Scientist: The target is cystatin-B from Hydra vulgaris: MSMPGGTTAMKDATDEVQHIIEKVKDQVLGKVNDALENYKAISFKTQVVAGVNYFIKVDIGNDRYIHLRVFRPLPFDNEKFELHSVQEHKSKEDELKYF

The starting antibody Fv is: VH: QVQLPESGPRLVKPSETLSLTCSVSGEPVIREYTYRTWIRQHPGKGLEWIGNIFYTGRTYYSPSLKTRLTISIDTSKNQFYLRLNSATAADTAVYYCARELSPVGDEATDAFGMDVWGQGTTVTVSS VL: DIVMTQSPLSLPVTPGEPASISCRSSQSVVYVLGYDYLDWYLQKPGQSPQLLIYLASYRASGVPDRFSGSGSGTYFTLKISRVEAEDVGVYYCMQRLGAPYTFGQGTKVEIK

The two are predicted to dock like this:
Amino acid sequence: MSMPGGTTAMKDATDEVQHIIEKVKDQVLGKVNDALENYKAISFKTQVVAGVNYFIKVDIGNDRYIHLRVFRPLPFDNEKFELHSVQEHKSKEDELKYF
Amino acid sequence: QVQLPESGPRLVKPSETLSLTCSVSGEPVIREYTYRTWIRQHPGKGLEWIGNIFYTGRTYYSPSLKTRLTISIDTSKNQFYLRLNSATAADTAVYYCARELSPVGDEATDAFGMDVWGQGTTVTVSS
Amino acid sequence: DIVMTQSPLSLPVTPGEPASISCRSSQSVVYVLGYDYLDWYLQKPGQSPQLLIYLASYRASGVPDRFSGSGSGTYFTLKISRVEAEDVGVYYCMQRLGAPYTFGQGTKVEIK
Repeated sequence: MSMPGGTTAMKDATDEVQHIIEKVKDQVLGKVNDALENYKAISFKTQVVAGVNYFIKVDIGNDRYIHLRVFRPLPFDNEKFELHSVQEHKSKEDELKYF
Repeated sequence: QVQLPESGPRLVKPSETLSLTCSVSGEPVIREYTYRTWIRQHPGKGLEWIGNIFYTGRTYYSPSLKTRLTISIDTSKNQFYLRLNSATAADTAVYYCARELSPVGDEATDAFGMDVWGQGTTVTVSS
Repeated sequence: DIVMTQSPLSLPVTPGEPASISCRSSQSVVYVLGYDYLDWYLQKPGQSPQLLIYLASYRASGVPDRFSGSGSGTYFTLKISRVEAEDVGVYYCMQRLGAPYTFGQGTKVEIK
């Protein structure tokens, strides 16, 4: 029986996931050292919590990648996406894991 | 094993502040994606959610109590607190603290929801 | 506020027989991944509430498999396949999609 709460299998990014990374872009810019020469969601995993965690691989240009953990709160909390963690210096092949 | 004993005065005079402590043992009071929650139960009645505090420090309060209510965390004591100002007889109840759990990590190994509750403490507001 | 309505409010049972409790919410408790933010709790006489079912249908750790939850959206059911004497108490559904979190009125389960 599949229990909720773990991270899902990886999926290709959707327009919704691209929208999510755009909503937190200012927070990302405050945490990364590299210029964002591109900013495109590639793939993601989700995790049900009291809300949703998104783990997103983002192409930032020149074969450079970052991983984001973005929290989407429940609706009583005004759907304000929050960047909770960033991993820099990832490769295209690096697995999205809980961080 | 996580335990959440409540403590505080059993009798509170009207207009004074009702103050309760939940002591967290078995884990840090700050745990990712966890809420620390207060719930009460009036004599002979059902359960009423009072409010909670998220691990980031953000609080959510029942609208009927919001103007009188403060929930806070003290990490150095590993505790969280309920303060309800201007108590009235209508605040007489059993008060529970609870952990509202969310998963951490890649594997789904934990339950959600209010999986651990304190034993409850009765507070009477009376002259 | 999301109003939670339980039925029945009193449920006398004979040990060994099934029991069923319904819970209806005044609006949907489903969120973006399709999970229903609805839990079931049992408060045994003289005890604190304990979690039975979370997200409508998942049993909490240590909860016997005679308990099952089902439903989605606005209508939910808790079933006990074979009631045991230790199952007496007050059962509450609760939604935690919206603040304030709200409980149903409770269903008191007693042995006949």

Where does it sit?

Colleague: Across the target's N-terminal segment, its V49–G51 and P73–D77 loops, the adjoining strands, and K97 and Y98. H: and L: mark heavy and light chain residues, numbered sequentially along each chain; unprefixed residues are the target's. All structures and binding outcomes here are computed, not measured.

Scientist: Should H:S102F/H:D106L be considered a downgrade?

Colleague: Yes, a predicted downgrade. Both sit in CDR-H3. H:S102 hydrogen-bonds to the A50 backbone, and H:D106 to T7 and the Y98 backbone. The nonpolar replacements lose those bonds, with H:L106 making no lasting contact, which probably explains the decline.

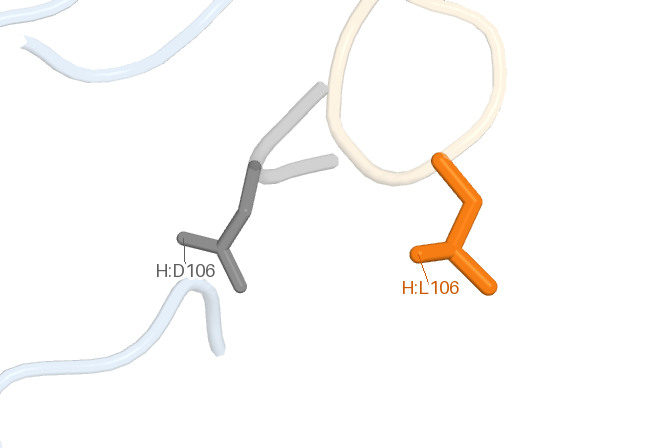
H:D106L, with the old side chain gray and the new orange; target residues, blue in close-ups, are too distant to appear. Dashes in these pictures mark polar contacts in a single prediction; the text goes by what most predictions agree on, which may be fewer bonds.

Scientist: Is H:E107Y/L:Y101F going to bind worse?

Colleague: No, about equally, as modelled. H:107 only grazes G6 either way. In CDR-L3, either ring at L:101 meets F76, so the hydroxyl seems dispensable.

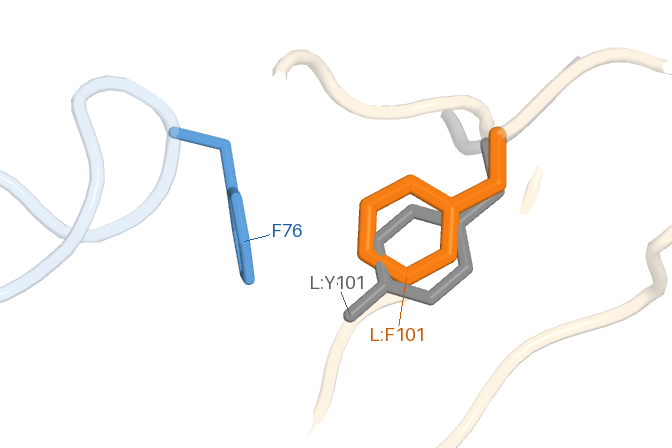
L:Y101F beside target F76.

Scientist: Would H:E32Q/H:A108L/L:Y37T make the binder better?

Colleague: Probably not; predicted binding is far worse, with no reliable placement on the target. In the parent, H:E32 forms a salt bridge with R69, H:A108 lies against M3 and G5, and L:Y37 hydrogen-bonds to the V49 and G51 backbone. Lost charge, crowding or shortened reach could each be responsible.

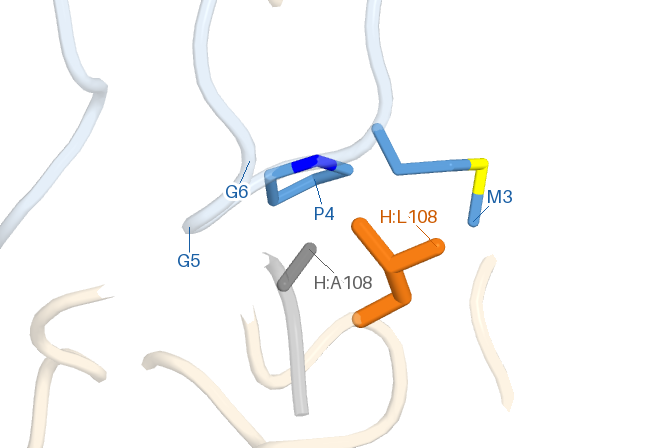
H:A108L with target M3, P4, G5 and G6.

Scientist: Which way does binding move with H:Y33L/H:D106H/L:Y58L?

Colleague: Sharply downward in the prediction, and the pose is uncertain. H:Y33, in CDR-H1, hydrogen-bonds to N53, R69 and H84, which leucine's side chain cannot do. But the round also replaces H:D106 and the L:Y58 ring against M1 and P4, so the blame cannot be assigned.

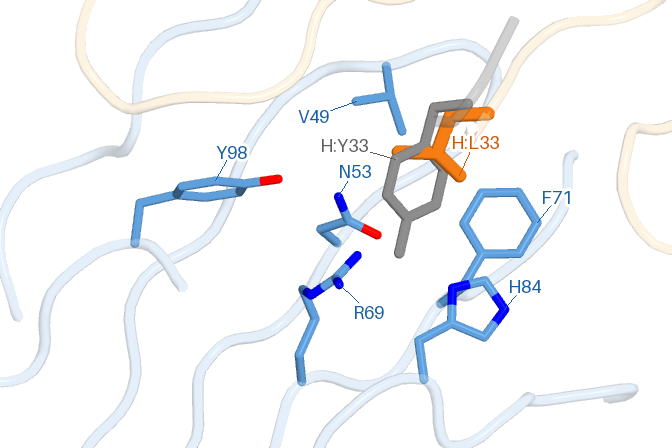
H:Y33L with target V49, N53, R69, F71, H84 and Y98.

Scientist: Is L:L33D/L:Y37W a step down from the parent?

Colleague: Yes, a large predicted one, again without a trustworthy pose. Both are in CDR-L1. Aspartate puts a charge where leucine touches T46 and V52, while tryptophan adds bulk and removes the hydroxyl of L:Y37. Either might disrupt the fit.

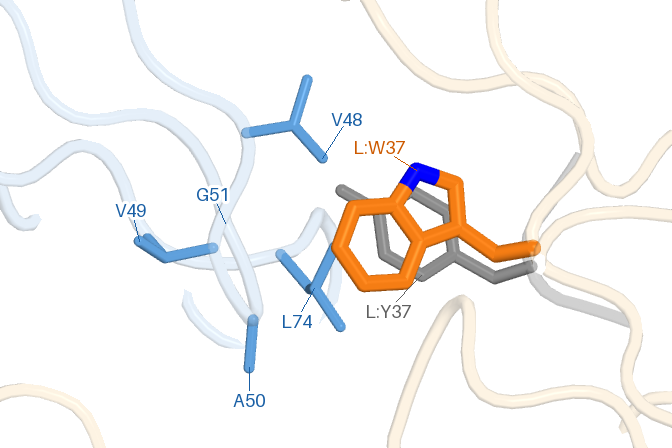
L:Y37W with target V48, V49, A50, G51 and L74.

Scientist: Will H:Y60F/H:F112L bind worse?

Colleague: No, it is predicted to bind better, and becomes the parent. In CDR-H2, H:F60 still rests against F76 and D77, without the hydrogen bond to D77. H:L112 keeps P4 and V48 and trades G5 for V49. Branched leucine may suit those valines, and the gain comes despite hydrogen bonds lost elsewhere.

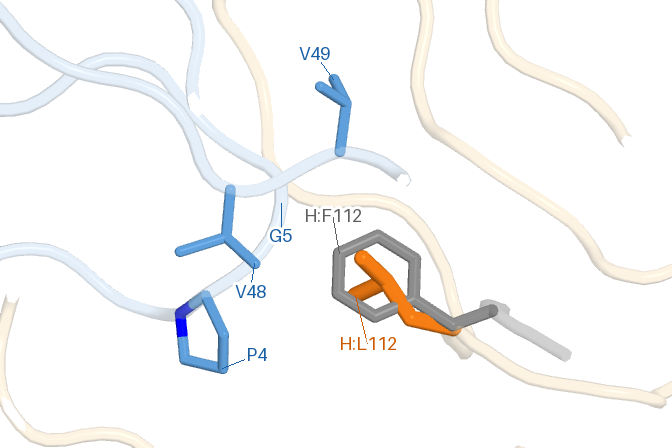
H:F112L with target P4, G5, V48 and V49.

Scientist: Would L:Y37D/L:Y58W improve on that?

Colleague: Probably not; the model has it worse. In CDR-L2, L:W58 adds S2 to its contacts with M3 and P4, but L:D37 hardly reaches L74, which tyrosine covered. A short, charged side chain is plausibly a poor partner for that leucine.

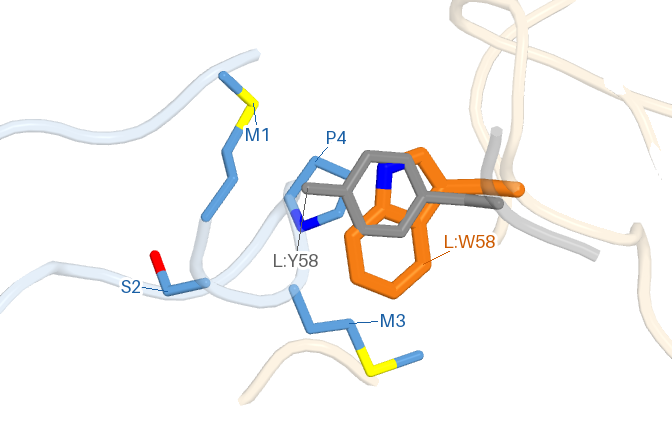
L:Y58W with target M1, S2, M3 and P4.

Scientist: What direction does H:S102M/H:E107Y take?

Colleague: Steeply downward for predicted binding. Methionine keeps contact with V49 but loses serine's hydrogen bond to A50, while H:107 still only brushes the target. Since H:E107Y appeared in a neutral round, I suspect H:S102M; both replacements tried there are larger and lack the hydroxyl.

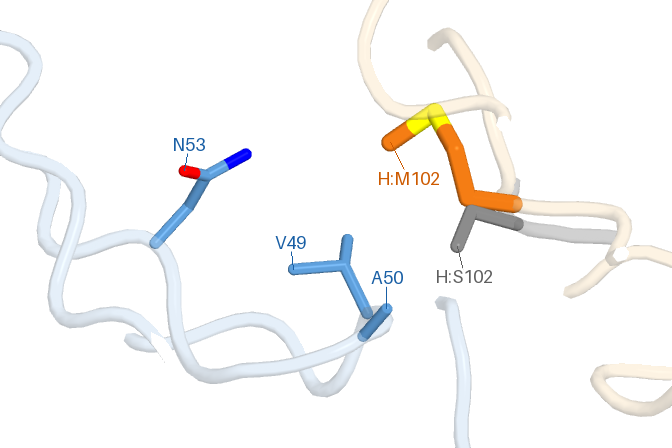
H:S102M with target V49, A50 and N53.

Scientist: Should L:Y37W/L:L55F count as a downgrade?

Colleague: No, a predicted upgrade, and it is carried forward. L:W37 touches V48 and A50 as well as L74, and L:F55 reaches V48 as well as P4. Larger rings seem to cover this hydrophobic patch more fully. So tryptophan can fit at L:37, casting suspicion on L:L33D earlier, though the parent was different.

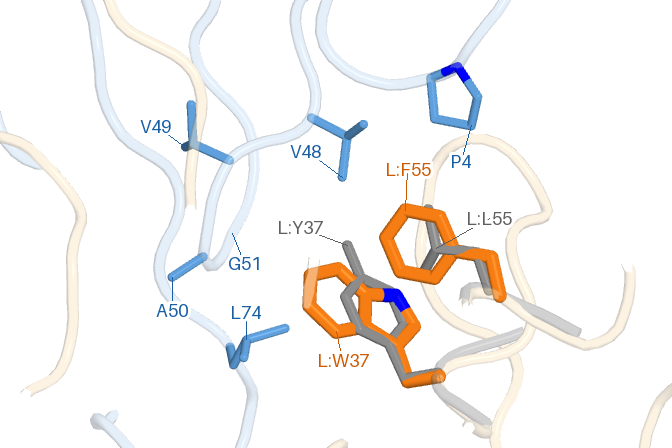
L:Y37W and L:L55F with target P4, V48, V49, A50, G51 and L74.

Scientist: Is H:F60Y/H:D106E going to bind worse?

Colleague: Yes, worse, by prediction. H:Y60 regains its hydrogen bond to D77. H:E106 keeps the bonds to T7 and Y98 but loses contact with K97, and nearby H:V104 leaves Y98. Glutamate's extra length may unsettle the loop.

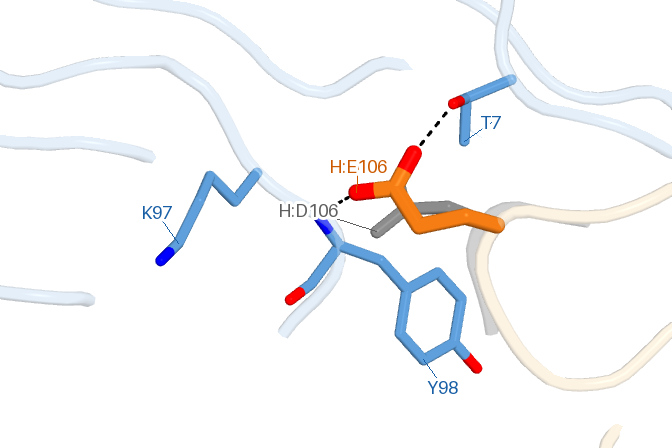
H:D106E with target T7, K97 and Y98.

Scientist: Would H:E107T/L:Y31W/L:A99L help?

Colleague: Probably not; predicted binding looks unchanged. L:W31 extends beyond P73, L74 and P75 to G51, V52 and R72, but loses tyrosine's bond to the P73 backbone, and L:V32 loses V52 and R72. Those effects may cancel. H:107 stays marginal, and L:99 meets F76 either way.

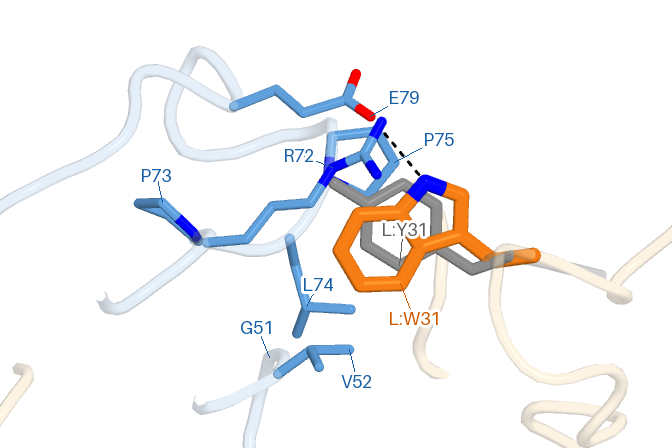
L:Y31W with target G51, V52, R72, P73, L74, P75 and E79.

Scientist: Which way does H:L101Y/H:A111S/L:Y31W go?

Colleague: Upward: predicted binding improves, giving a new parent. L:W31 spreads over the same surface and now also hydrogen-bonds to E79. Neither heavy chain position touches the target consistently, before or after. They might shape CDR-H3, but the contacts cannot say, and tryptophan cannot take sole credit.

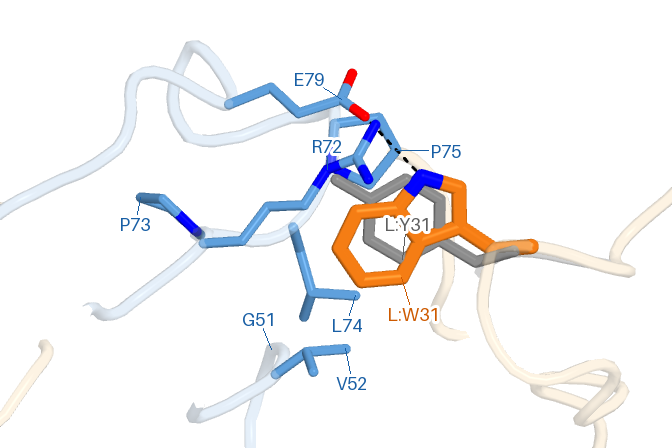
L:Y31W with target G51, V52, R72, P73, L74, P75 and E79.

Scientist: Is H:P103G/L:F55L a downgrade?

Colleague: Yes, a computed downgrade. Proline nestles against G5, Q47 and V49; glycine keeps none of that and probably loosens CDR-H3. Leucine at L:55 retains P4 but gives up V48.

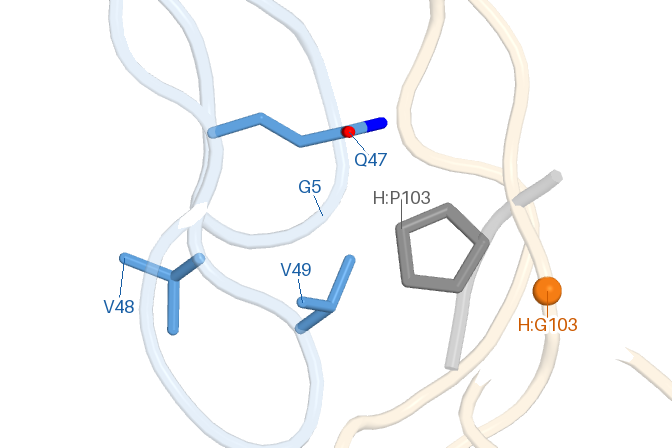
H:P103G with target G5, Q47, V48 and V49.

Scientist: On this parent, does H:F60Y/H:D106E bind worse?

Colleague: Yes, far worse in the model. The D77 hydrogen bond returns and H:E106 gains a salt bridge with K45, yet K97 contact disappears again, along with the bond from H:E32 to Y98. The added polar contacts apparently do not compensate, though the contacts hardly explain so large a drop.

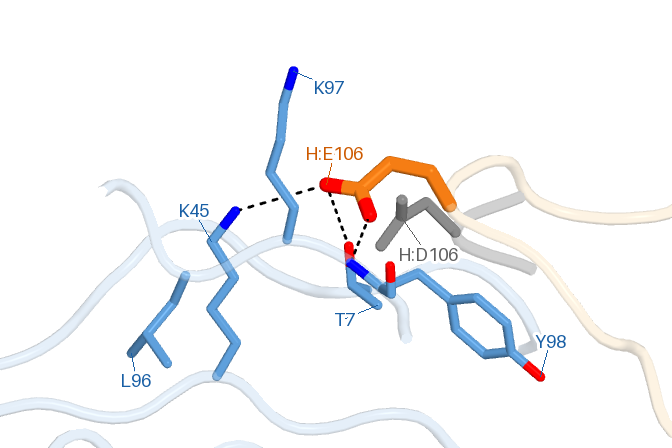
H:D106E with target T7, K45, L96, K97 and Y98.

Scientist: Would H:F54I/H:D110L/L:F55V make it better?

Colleague: Probably not; it is expected to bind far worse. H:I54 loses the ring's contact with F71, and L:V55 loses both P4 and V48. H:L110 reaches G5 and V48, unlike aspartate, but that seemingly cannot offset removing the aromatic rings.

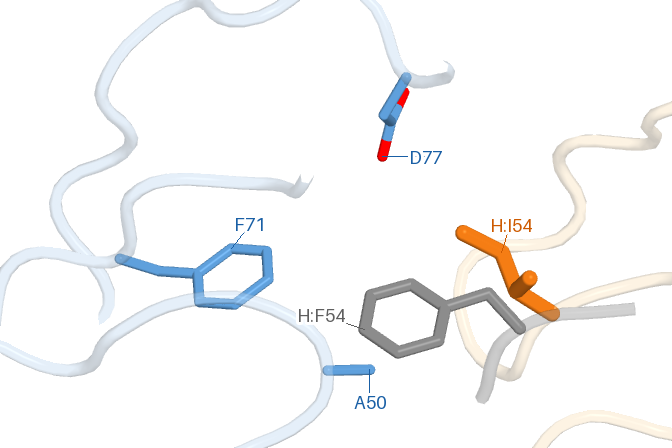
H:F54I with target A50, F71 and D77.

Scientist: Which design comes out best overall?

Colleague: The one carrying H:Y60F/H:L101Y/H:A111S/H:F112L/L:Y31W/L:Y37W/L:L55F. It has a confidently modelled interface and is predicted to bind far better than the start: VH: QVQLPESGPRLVKPSETLSLTCSVSGEPVIREYTYRTWIRQHPGKGLEWIGNIFYTGRTFYSPSLKTRLTISIDTSKNQFYLRLNSATAADTAVYYCAREYSPVGDEATDSLGMDVWGQGTTVTVSS VL: DIVMTQSPLSLPVTPGEPASISCRSSQSVVWVLGYDWLDWYLQKPGQSPQLLIYFASYRASGVPDRFSGSGSGTYFTLKISRVEAEDVGVYYCMQRLGAPYTFGQGTKVEIK

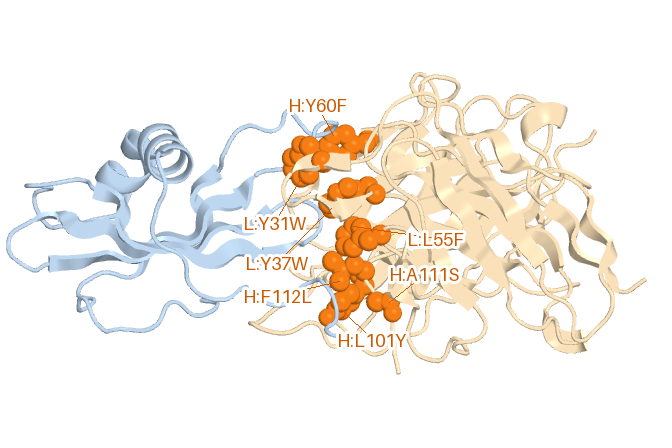
The whole complex, with the target pale blue, the binder pale orange and side chains that differ from the start as orange spheres.

Scientist: So what does this target want from a binder?

Colleague: The predictions favor hydrophobic coverage of P4, V48, V49 and the L74–F76 stretch, using tryptophan at L:31 and L:37, phenylalanine at L:55 and H:60, and leucine at H:112. They also favor keeping H:P103 against V49 and H:F54 against F71.

Around that sit closely fitted polar contacts: small H:S102 for the A50 backbone, short H:D106 for T7 and Y98, H:E32 for R69, and H:Y33 for N53, R69 and H84. H:107 and the hydroxyl at L:101 appear to matter little.

The predictions argue against aspartate at L:33 or L:37, larger residues at H:102, replacing H:D106, and shrinking H:54, H:103 or L:55. Every change came with others, so these preferences are inferences about individual positions.